# A nanobody against a plasmid stabilization protein

The starting design is a 123-residue nanobody whose three binding loops, CDR1 to CDR3, rest on a largely helical face of a plasmid stabilization protein from Hyphomicrobiales. All structures and binding effects here are computed, not measured.

Target: MAEVVYSRQARADMLDVWLWIAETSGATMADTLIERIERRVSMLANHPEMGPVRPEIAEAARVLVSERWLVLYCIDEMLVRIVRVVDGARDLRQIEWSTSGKPAARS

Starting binder: QVQLVESGGGLAKPGGSLRLSCVATGTIDKILQMGWYRQAPGKDRELVAEILLPTMIDYADSVKGRFTISRDDAKNAVYLQMSDLKSEDTAVYYCNILVYRKRGGESSSTHYWGQGTRVTVSS

This is the structural model for those sequences.
């Protein structure tokens, strides 16, 4: 079973998703939809390759579809790193991708 | 409005443990993020650990495996269990929360900081 971790940018993306839903549909709905994304992402612990490869984004990139959102991730041995969570209507070639193994520390 | 009260700091020996607590009081609609930062003398404030939304936890590399962050939503509290303390952990530790508010159709989010609690690790 792989460990699933969110990068700093993916955490920021999830906060942005929460805020967007809360603005349009309220905080209770935002909590509900974020839980759905997290639940779908947690399936990667047992099925890390369920999202198809998307080399046009980055060499190791994979994409998991969660309703209207795309979860961009990569696999490093027993680690699944969530790199981005973006609206499915976005052009994937415009999405910034960090290939470093570590999120930056806040300071 | 919102006030944070940290406690649990103090003097510890290398290899020892401390547990920091932070309780938020006041009118709190929704807390989106809870975390601990620290500042050693002559250094910039740095993230130690944070919880974003209900489940997304992050740690500074220097504390992974030694520190554990947790929250208690009923008390609006966040905790930092510090184990295997080292001299480089000596700092003032600050609690921070991000509070979401929506009033009259406008929404905002605001960070609140505690006053800090000192942790000293020395032989």
């Amino acid at each position: 079973m792989a460990e699933v971790v969110y990068s700093r940018q993916a955490r920021a993306d999830m906060l942005d998703v929460w805020l967007w839903i809360a603005e349009t549909s309220g905080a209770t709905m935002a909590d509900t939809l974020i839980e759905r994304i997290e639940r779908r992402v947690s399936m990667l612990a047992n099925h890390p390759e369920m999202g198809p490869v998307r080399p046009e984004i980055a060499e190791a990139a994979r994409v998991l579809v969660s309703e209207r959102w795309l979860v961009l991730y990569c696999i490093d041995e027993m680690l699944v790193r969530i790199v981005r969570v973006v609206d499915g209507a976005r052009d994937l070639r415009q999405i910034e991708w960090s290939t470093s193994g570590k999120p930056a520390a806040r300071s | 409005q919102v006030q944070l009260v940290e406690s649990g700091g103090g003097l510890a020996k290398p290899g020892g443990s401390l547990r920091l607590s932070c309780v938020a009081t006041g009118t709190i609609d929704k807390i989106l993020q809870m975390g601990w930062y620290r500042q050693a003398p002559g250094k910039d404030r740095e993230l130690v650990a944070e919880i974003l939304l209900p489940t997304m936890i992050d740690y500074a590399d220097s504390v992974k495996g030694r520190f554990t962050i947790s929250r208690d939503d009923a008390k609006n509290a966040v905790y930092l269990q510090m184990s295997d303390l080292k001299s480089e952990d000596t700092a003032v530790y600050y609690c921070n929360i991000l509070v979401y508010r929506k009033r009259g159709g406008e929404s905002s989010s605001t960070h609140y900081w505690g006053q800090g609690t000192r942790v000293t690790v020395s032989s």

Numbering is sequential along each chain, without an antibody scheme. Binder Lys30, Leu32, Leu53 and Tyr100 surround target Trp18, while binder Leu52, Met56 and Asp58 meet target Arg11. Each variant replaces binder residues in the current lead, the best design so far.

## CDR2 and CDR3 along the target helix

Q: If we change leucine 52 to aspartate and tyrosine 100 to serine, does the binder hold on differently?

A: Yes, its predicted hold is far weaker. Leu52 lies against target Arg11 and Leu15, and Tyr100 covers target Trp18, Leu19 and Ala22. The variant cannot be placed reliably. Small polar groups probably suit these oily surfaces poorly, though either replacement could be responsible.

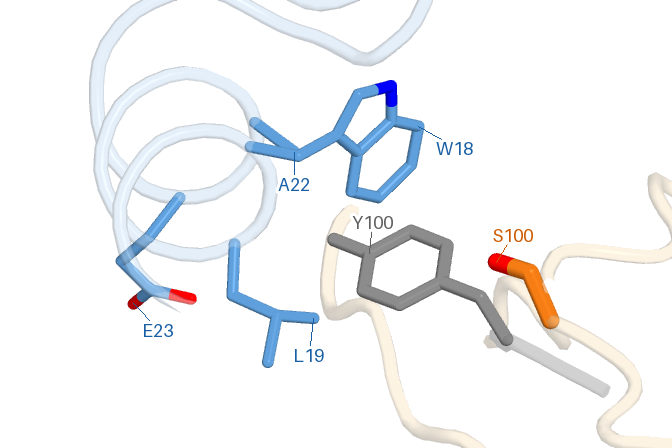
Tyrosine 100 to serine, overlaid on the earlier pose, with the old side chain gray, the new orange, and target Trp18, Leu19, Ala22 and Glu23 blue. Dashes in these pictures mark polar contacts in a single prediction; some don't hold up in repeat predictions, and the text doesn't count them.

Q: Does tyrosine 100 to glycine alone favor binding or disfavor it?

A: It strongly disfavors predicted binding. Again, no dependable pose emerges. Glycine removes the ring covering target Trp18, Leu19 and Ala22 and may loosen CDR3, suggesting that Tyr100 is an anchor.

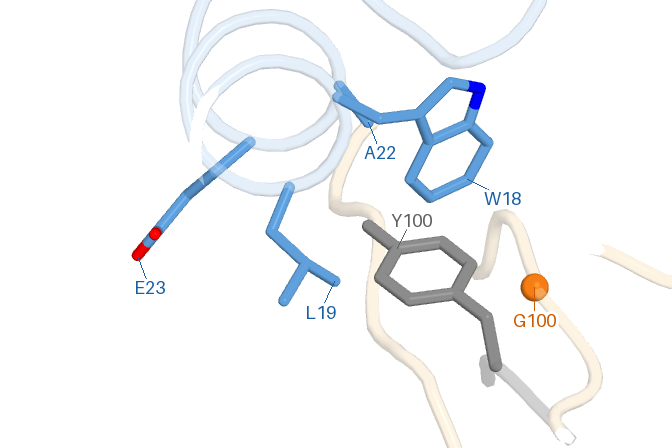
Tyrosine 100 to glycine, beside target Trp18, Leu19 and Ala22.

Q: Is isoleucine 57 to phenylalanine with aspartate 58 to glutamate a downgrade?

A: No, it is predicted to be a lateral move, so the starting design stays. Position 57 goes from no stable contact to grazing target Arg11. Glu58 forms a salt bridge with that arginine where Asp58 simply rests against it, yet the pair brings no clear gain.

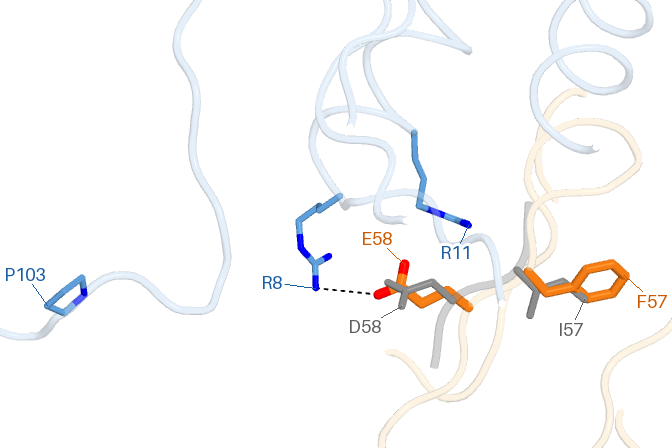
Isoleucine 57 to phenylalanine and aspartate 58 to glutamate, near target Arg8 and Arg11.

Q: Leucine 53 to phenylalanine with aspartate 58 to glutamate makes a better binder. Agree or disagree?

A: Agree, it is predicted to bind better and becomes the current lead. Phe53 keeps leucine's contacts with target Met14 and Trp18 and also reaches Ile34, plausibly filling a hydrophobic hollow. Glu58 now makes salt bridges with target Arg8 and Arg11. This variant cannot separate the two contributions.

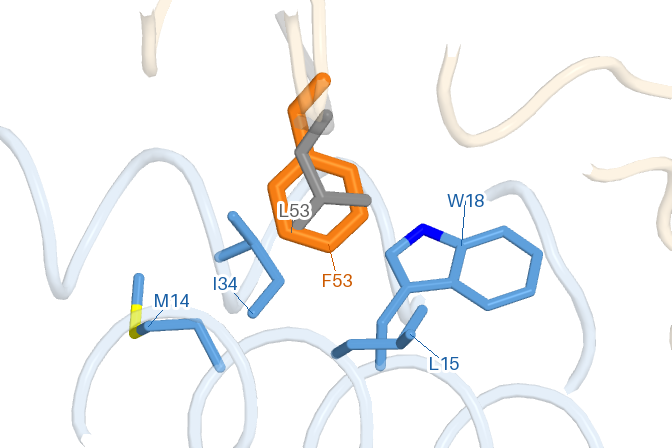
Leucine 53 to phenylalanine, among target Met14, Leu15, Trp18 and Ile34.

Q: Suppose we change isoleucine 57 to leucine and tyrosine 100 to leucine. Is the binder poorer?

A: Yes, it is predicted to be poorer. Position 57 still only brushes target Arg11, while Leu100 keeps target Trp18 but loses Leu19 and Ala22. Hydrophobicity without the ring's reach may be insufficient.

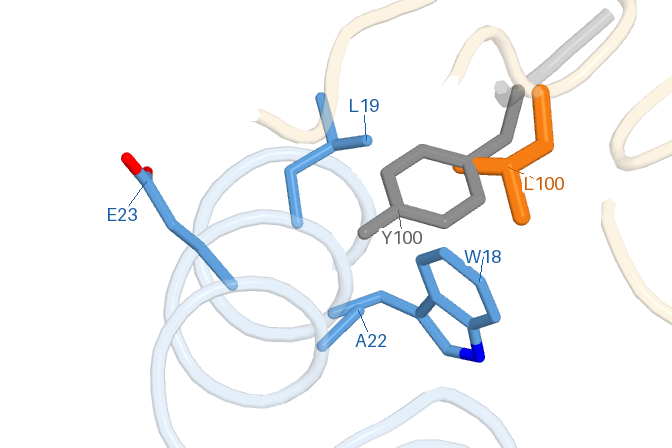
Tyrosine 100 to leucine, facing target Trp18, Leu19 and Ala22.

Q: Does isoleucine 51 to threonine with serine 107 to tyrosine strengthen the hold?

A: No, modelled binding weakens. Thr51 loses a faint contact with target Arg11. Binder Tyr107 trades serine's hydrogen bond to target Glu23 for packing and backbone hydrogen bonds at Ala22 and Glu23. Its bulk may disturb its neighbors: binder Tyr100 loses target Leu19, and binder Lys102 loses its bond to the target backbone.

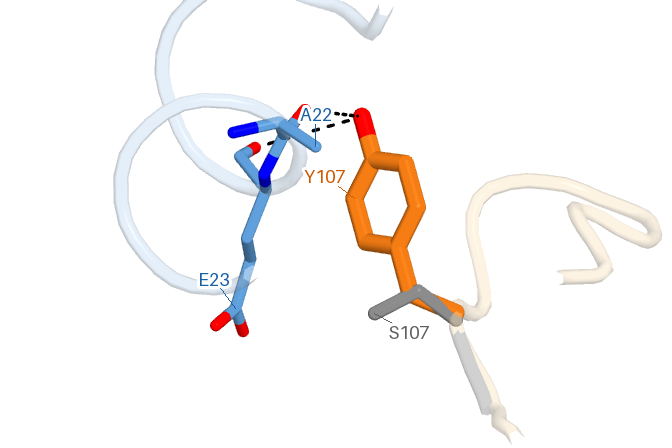
Serine 107 to tyrosine, beside target Ala22 and Glu23.

Q: If we change leucine 52 to phenylalanine and serine 109 to isoleucine, does the grip change?

A: Yes, the predicted grip loosens. Ile109 turns a glancing contact with target Leu19 into packing, but Phe52 loses target Leu15 while keeping Arg11. Binder Met56 and Tyr100 also lose contacts, so the ring may be too bulky here.

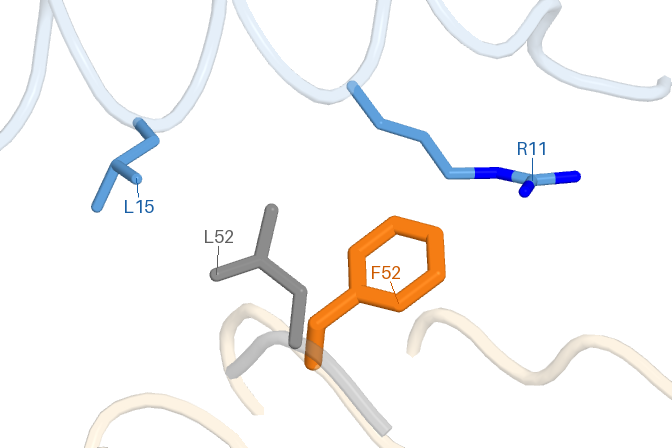
Leucine 52 to phenylalanine, against target Arg11 and Leu15.

## Charged contacts around the hydrophobic patch

Q: Does lysine 30 to histidine favor binding or disfavor it?

A: Neither, the prediction suggests. This CDR1 position stays against target Trp18, and its salt bridge to target Asp31 becomes a hydrogen bond. A full positive charge seems dispensable.

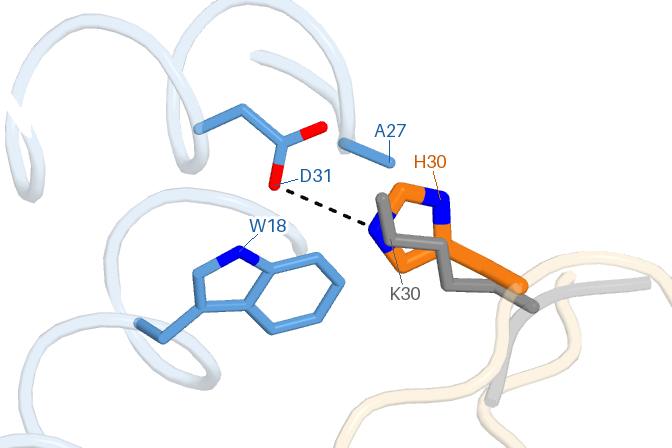
Lysine 30 to histidine, near target Trp18, Ala27 and Asp31.

Q: Should glutamate 58 to aspartate with lysine 102 to glycine count as a downgrade?

A: No, predicted binding is about level, and the current lead stays. Asp58 keeps the salt bridges to target Arg8 and Arg11, so either acid appears to serve. Binder Gly102 gives up lysine's hydrogen bond to the backbone of target Glu23, apparently at little cost.

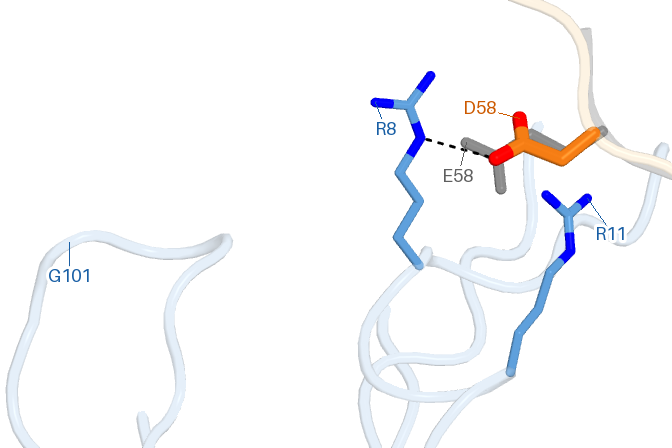
Glutamate 58 to aspartate, beside target Arg8 and Arg11.

Q: Glutamate 58 to lysine with leucine 98 to valine improves the binder. Agree or disagree?

A: Disagree; it is expected to bind worse. Lys58 still touches target Arg11 but forfeits the salt bridges, as a positive charge cannot pair with arginines. In CDR3, the shorter Val98 no longer reaches target Leu15. Either loss could matter.

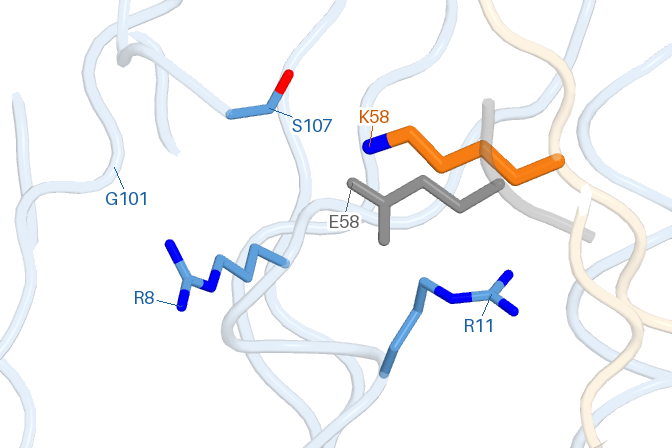
Glutamate 58 to lysine, near target Arg8 and Arg11.

## CDR2 and the surface from target Asp31 to Glu38

Q: Suppose we change phenylalanine 53 to methionine. Does binding suffer?

A: Yes, computed binding is poorer. Met53 retains target Trp18 but loses Met14 and Ile34, and binder Met56 stops packing against target Arg11. A broad, rigid ring seems to fill this space better than a flexible chain.

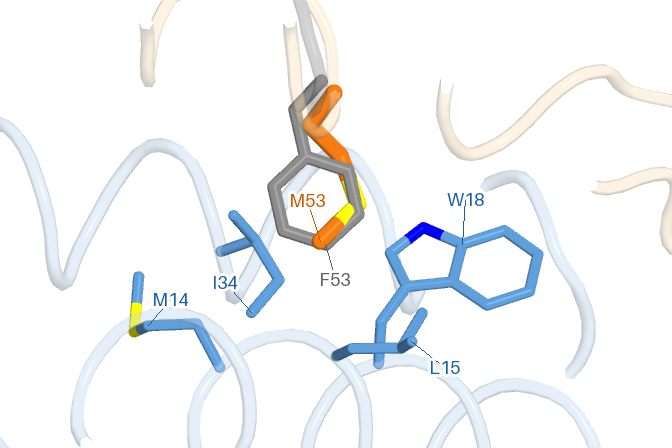
Phenylalanine 53 to methionine, among target Met14, Trp18 and Ile34.

Q: Does lysine 30 to tyrosine with methionine 56 to phenylalanine strengthen binding?

A: No, predicted binding is far weaker. Tyr30 adds target Ala27 and exchanges the Asp31 salt bridge for a hydrogen bond. Phe56 keeps target Tyr6, Arg11 and Met14 and adds Glu38, but loses a backbone hydrogen bond to Arg11. Binder Glu50 also loses its salt bridge to that arginine. Crowding is possible, though the contacts do not clearly explain so large a drop.

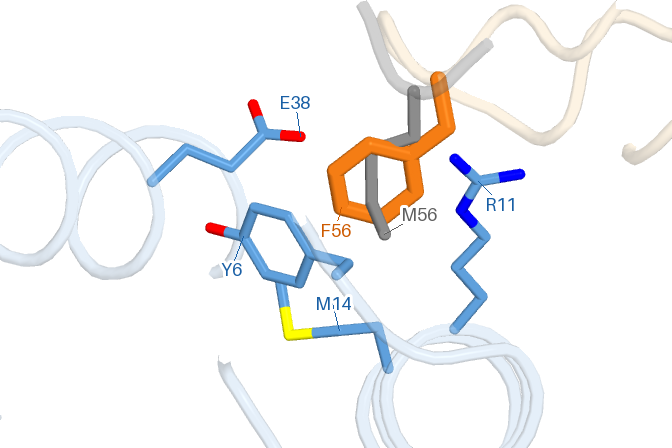
Methionine 56 to phenylalanine, among target Tyr6, Arg11, Met14 and Glu38.

Q: If we change proline 54 to lysine, does the binder hold on differently?

A: Yes, it is predicted to hold better, and this becomes the current lead. Proline has no lasting target contact, whereas Lys54 forms a salt bridge with target Glu35 and a backbone hydrogen bond to Glu38. Binder Thr55 also engages Glu38 more closely, although binder Met56 and Lys102 lose hydrogen bonds. Both the charge and the backbone NH, which proline lacks, plausibly help.

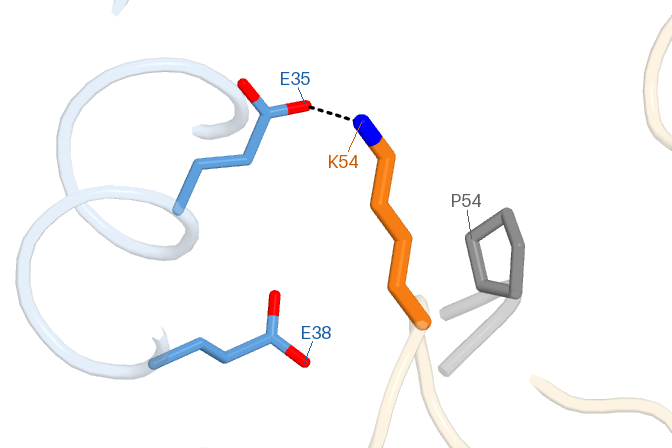
Proline 54 to lysine, facing target Glu35 and Glu38.

Q: Does lysine 30 to tyrosine with leucine 52 to methionine favor binding or disfavor it?

A: It disfavors modelled binding. Tyr30 again reaches target Ala27 and trades the Asp31 salt bridge for a hydrogen bond, while Met52 loses target Leu15. Binder Lys54 loses its bridge to target Glu35 and binder Thr55 loosens from Glu38, suggesting that CDR2 shifts.

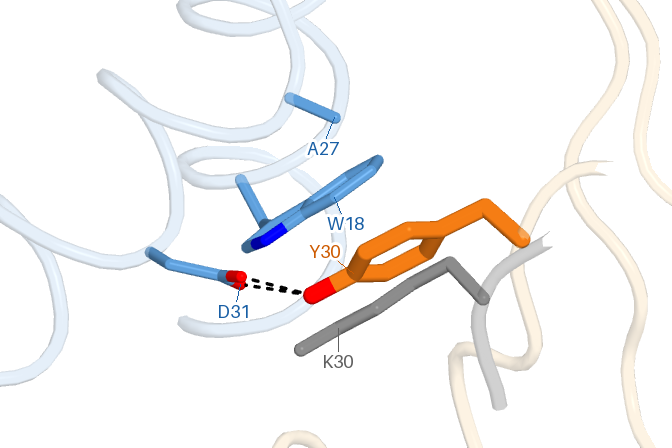
Lysine 30 to tyrosine, beside target Trp18, Ala27 and Asp31.

Q: Is phenylalanine 53 to tyrosine with serine 107 to glutamate a downgrade?

A: Yes, a predicted downgrade. Tyr53 leaves target Met14, Leu15 and Trp18 to lie along Asp31, Ile34, Glu35 and Glu38, hydrogen bonding to the Asp31 backbone. Its hydroxyl may be unwelcome in the hollow. Binder Glu107 bonds to the backbone of target Glu23 but, unlike serine, brings a like charge close to it.

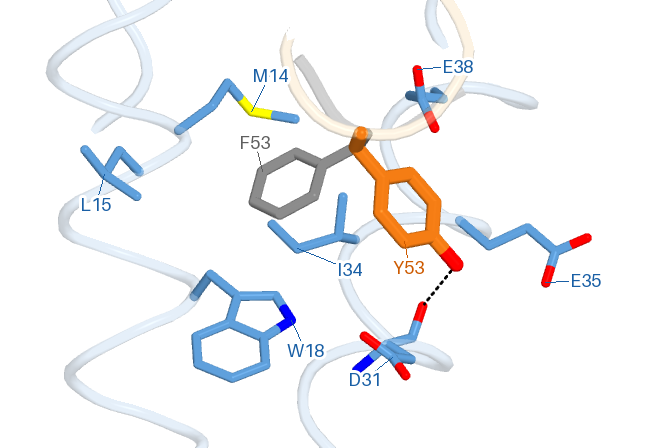
Phenylalanine 53 to tyrosine, with target Met14, Trp18, Asp31, Ile34 and Glu38.

Q: Threonine 55 to serine with methionine 56 to isoleucine beats the current lead. Agree or disagree?

A: Agree, predicted binding improves, and both replacements are kept. Ser55 retains the hydrogen bonds to target Glu38, and Ile56 stays against target Tyr6, Arg11 and Met14. Both stop packing against Glu38. More compact side chains may fit more comfortably, but the contacts alone do not explain the gain.

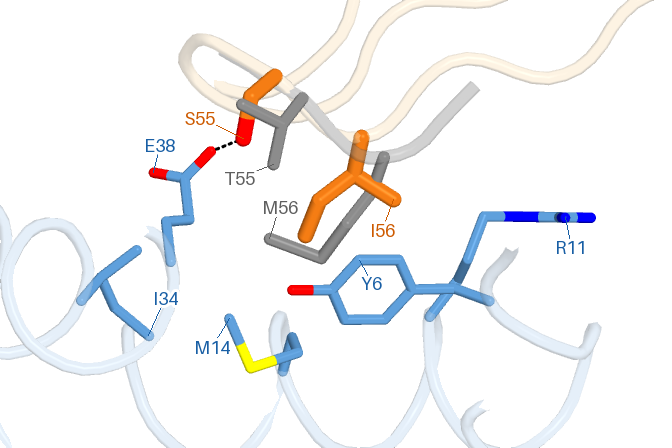
Threonine 55 to serine and methionine 56 to isoleucine, near target Tyr6, Arg11, Met14 and Glu38.

## The whole interface

The best design is predicted to bind far better than the start. Its replacements all lie in CDR2: leucine 53 to phenylalanine, proline 54 to lysine, threonine 55 to serine, methionine 56 to isoleucine and aspartate 58 to glutamate.

Final binder: QVQLVESGGGLAKPGGSLRLSCVATGTIDKILQMGWYRQAPGKDRELVAEILFKSIIEYADSVKGRFTISRDDAKNAVYLQMSDLKSEDTAVYYCNILVYRKRGGESSSTHYWGQGTRVTVSS

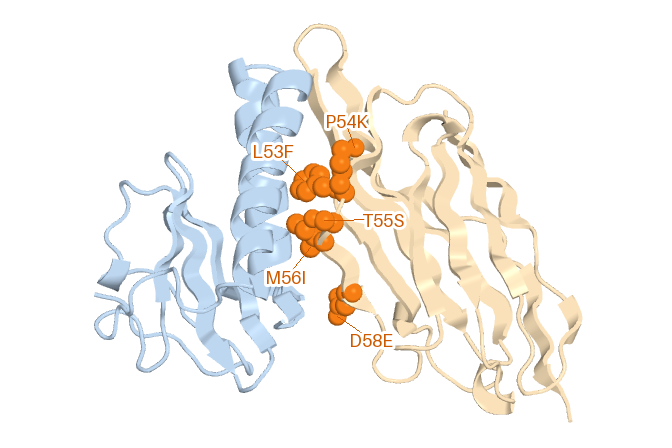
The final complex, with the target pale blue, the binder pale orange and the changed side chains as orange spheres.

The predictions favor aromatic rings around target Trp18: binder Phe53 toward target Met14 and Ile34, and binder Tyr100 across target Leu19 and Ala22. They also favor complementary charges, with an acid at binder position 58 facing target Arg11 and lysine at 54 near target Glu35 and Glu38, although that lysine's contacts do not persist in the final model. A small hydrogen-bonding residue at 55 and a compact hydrophobic one at 56 are favored as a pair, and position 30 accepts lysine or histidine.

The predictions argue against removing either ring. On the less certain evidence of paired replacements, they also favor keeping leucine at binder positions 52 and 98, and avoiding tyrosine at 30 or 53, phenylalanine at 56, lysine at 58, and tyrosine or glutamate at 107.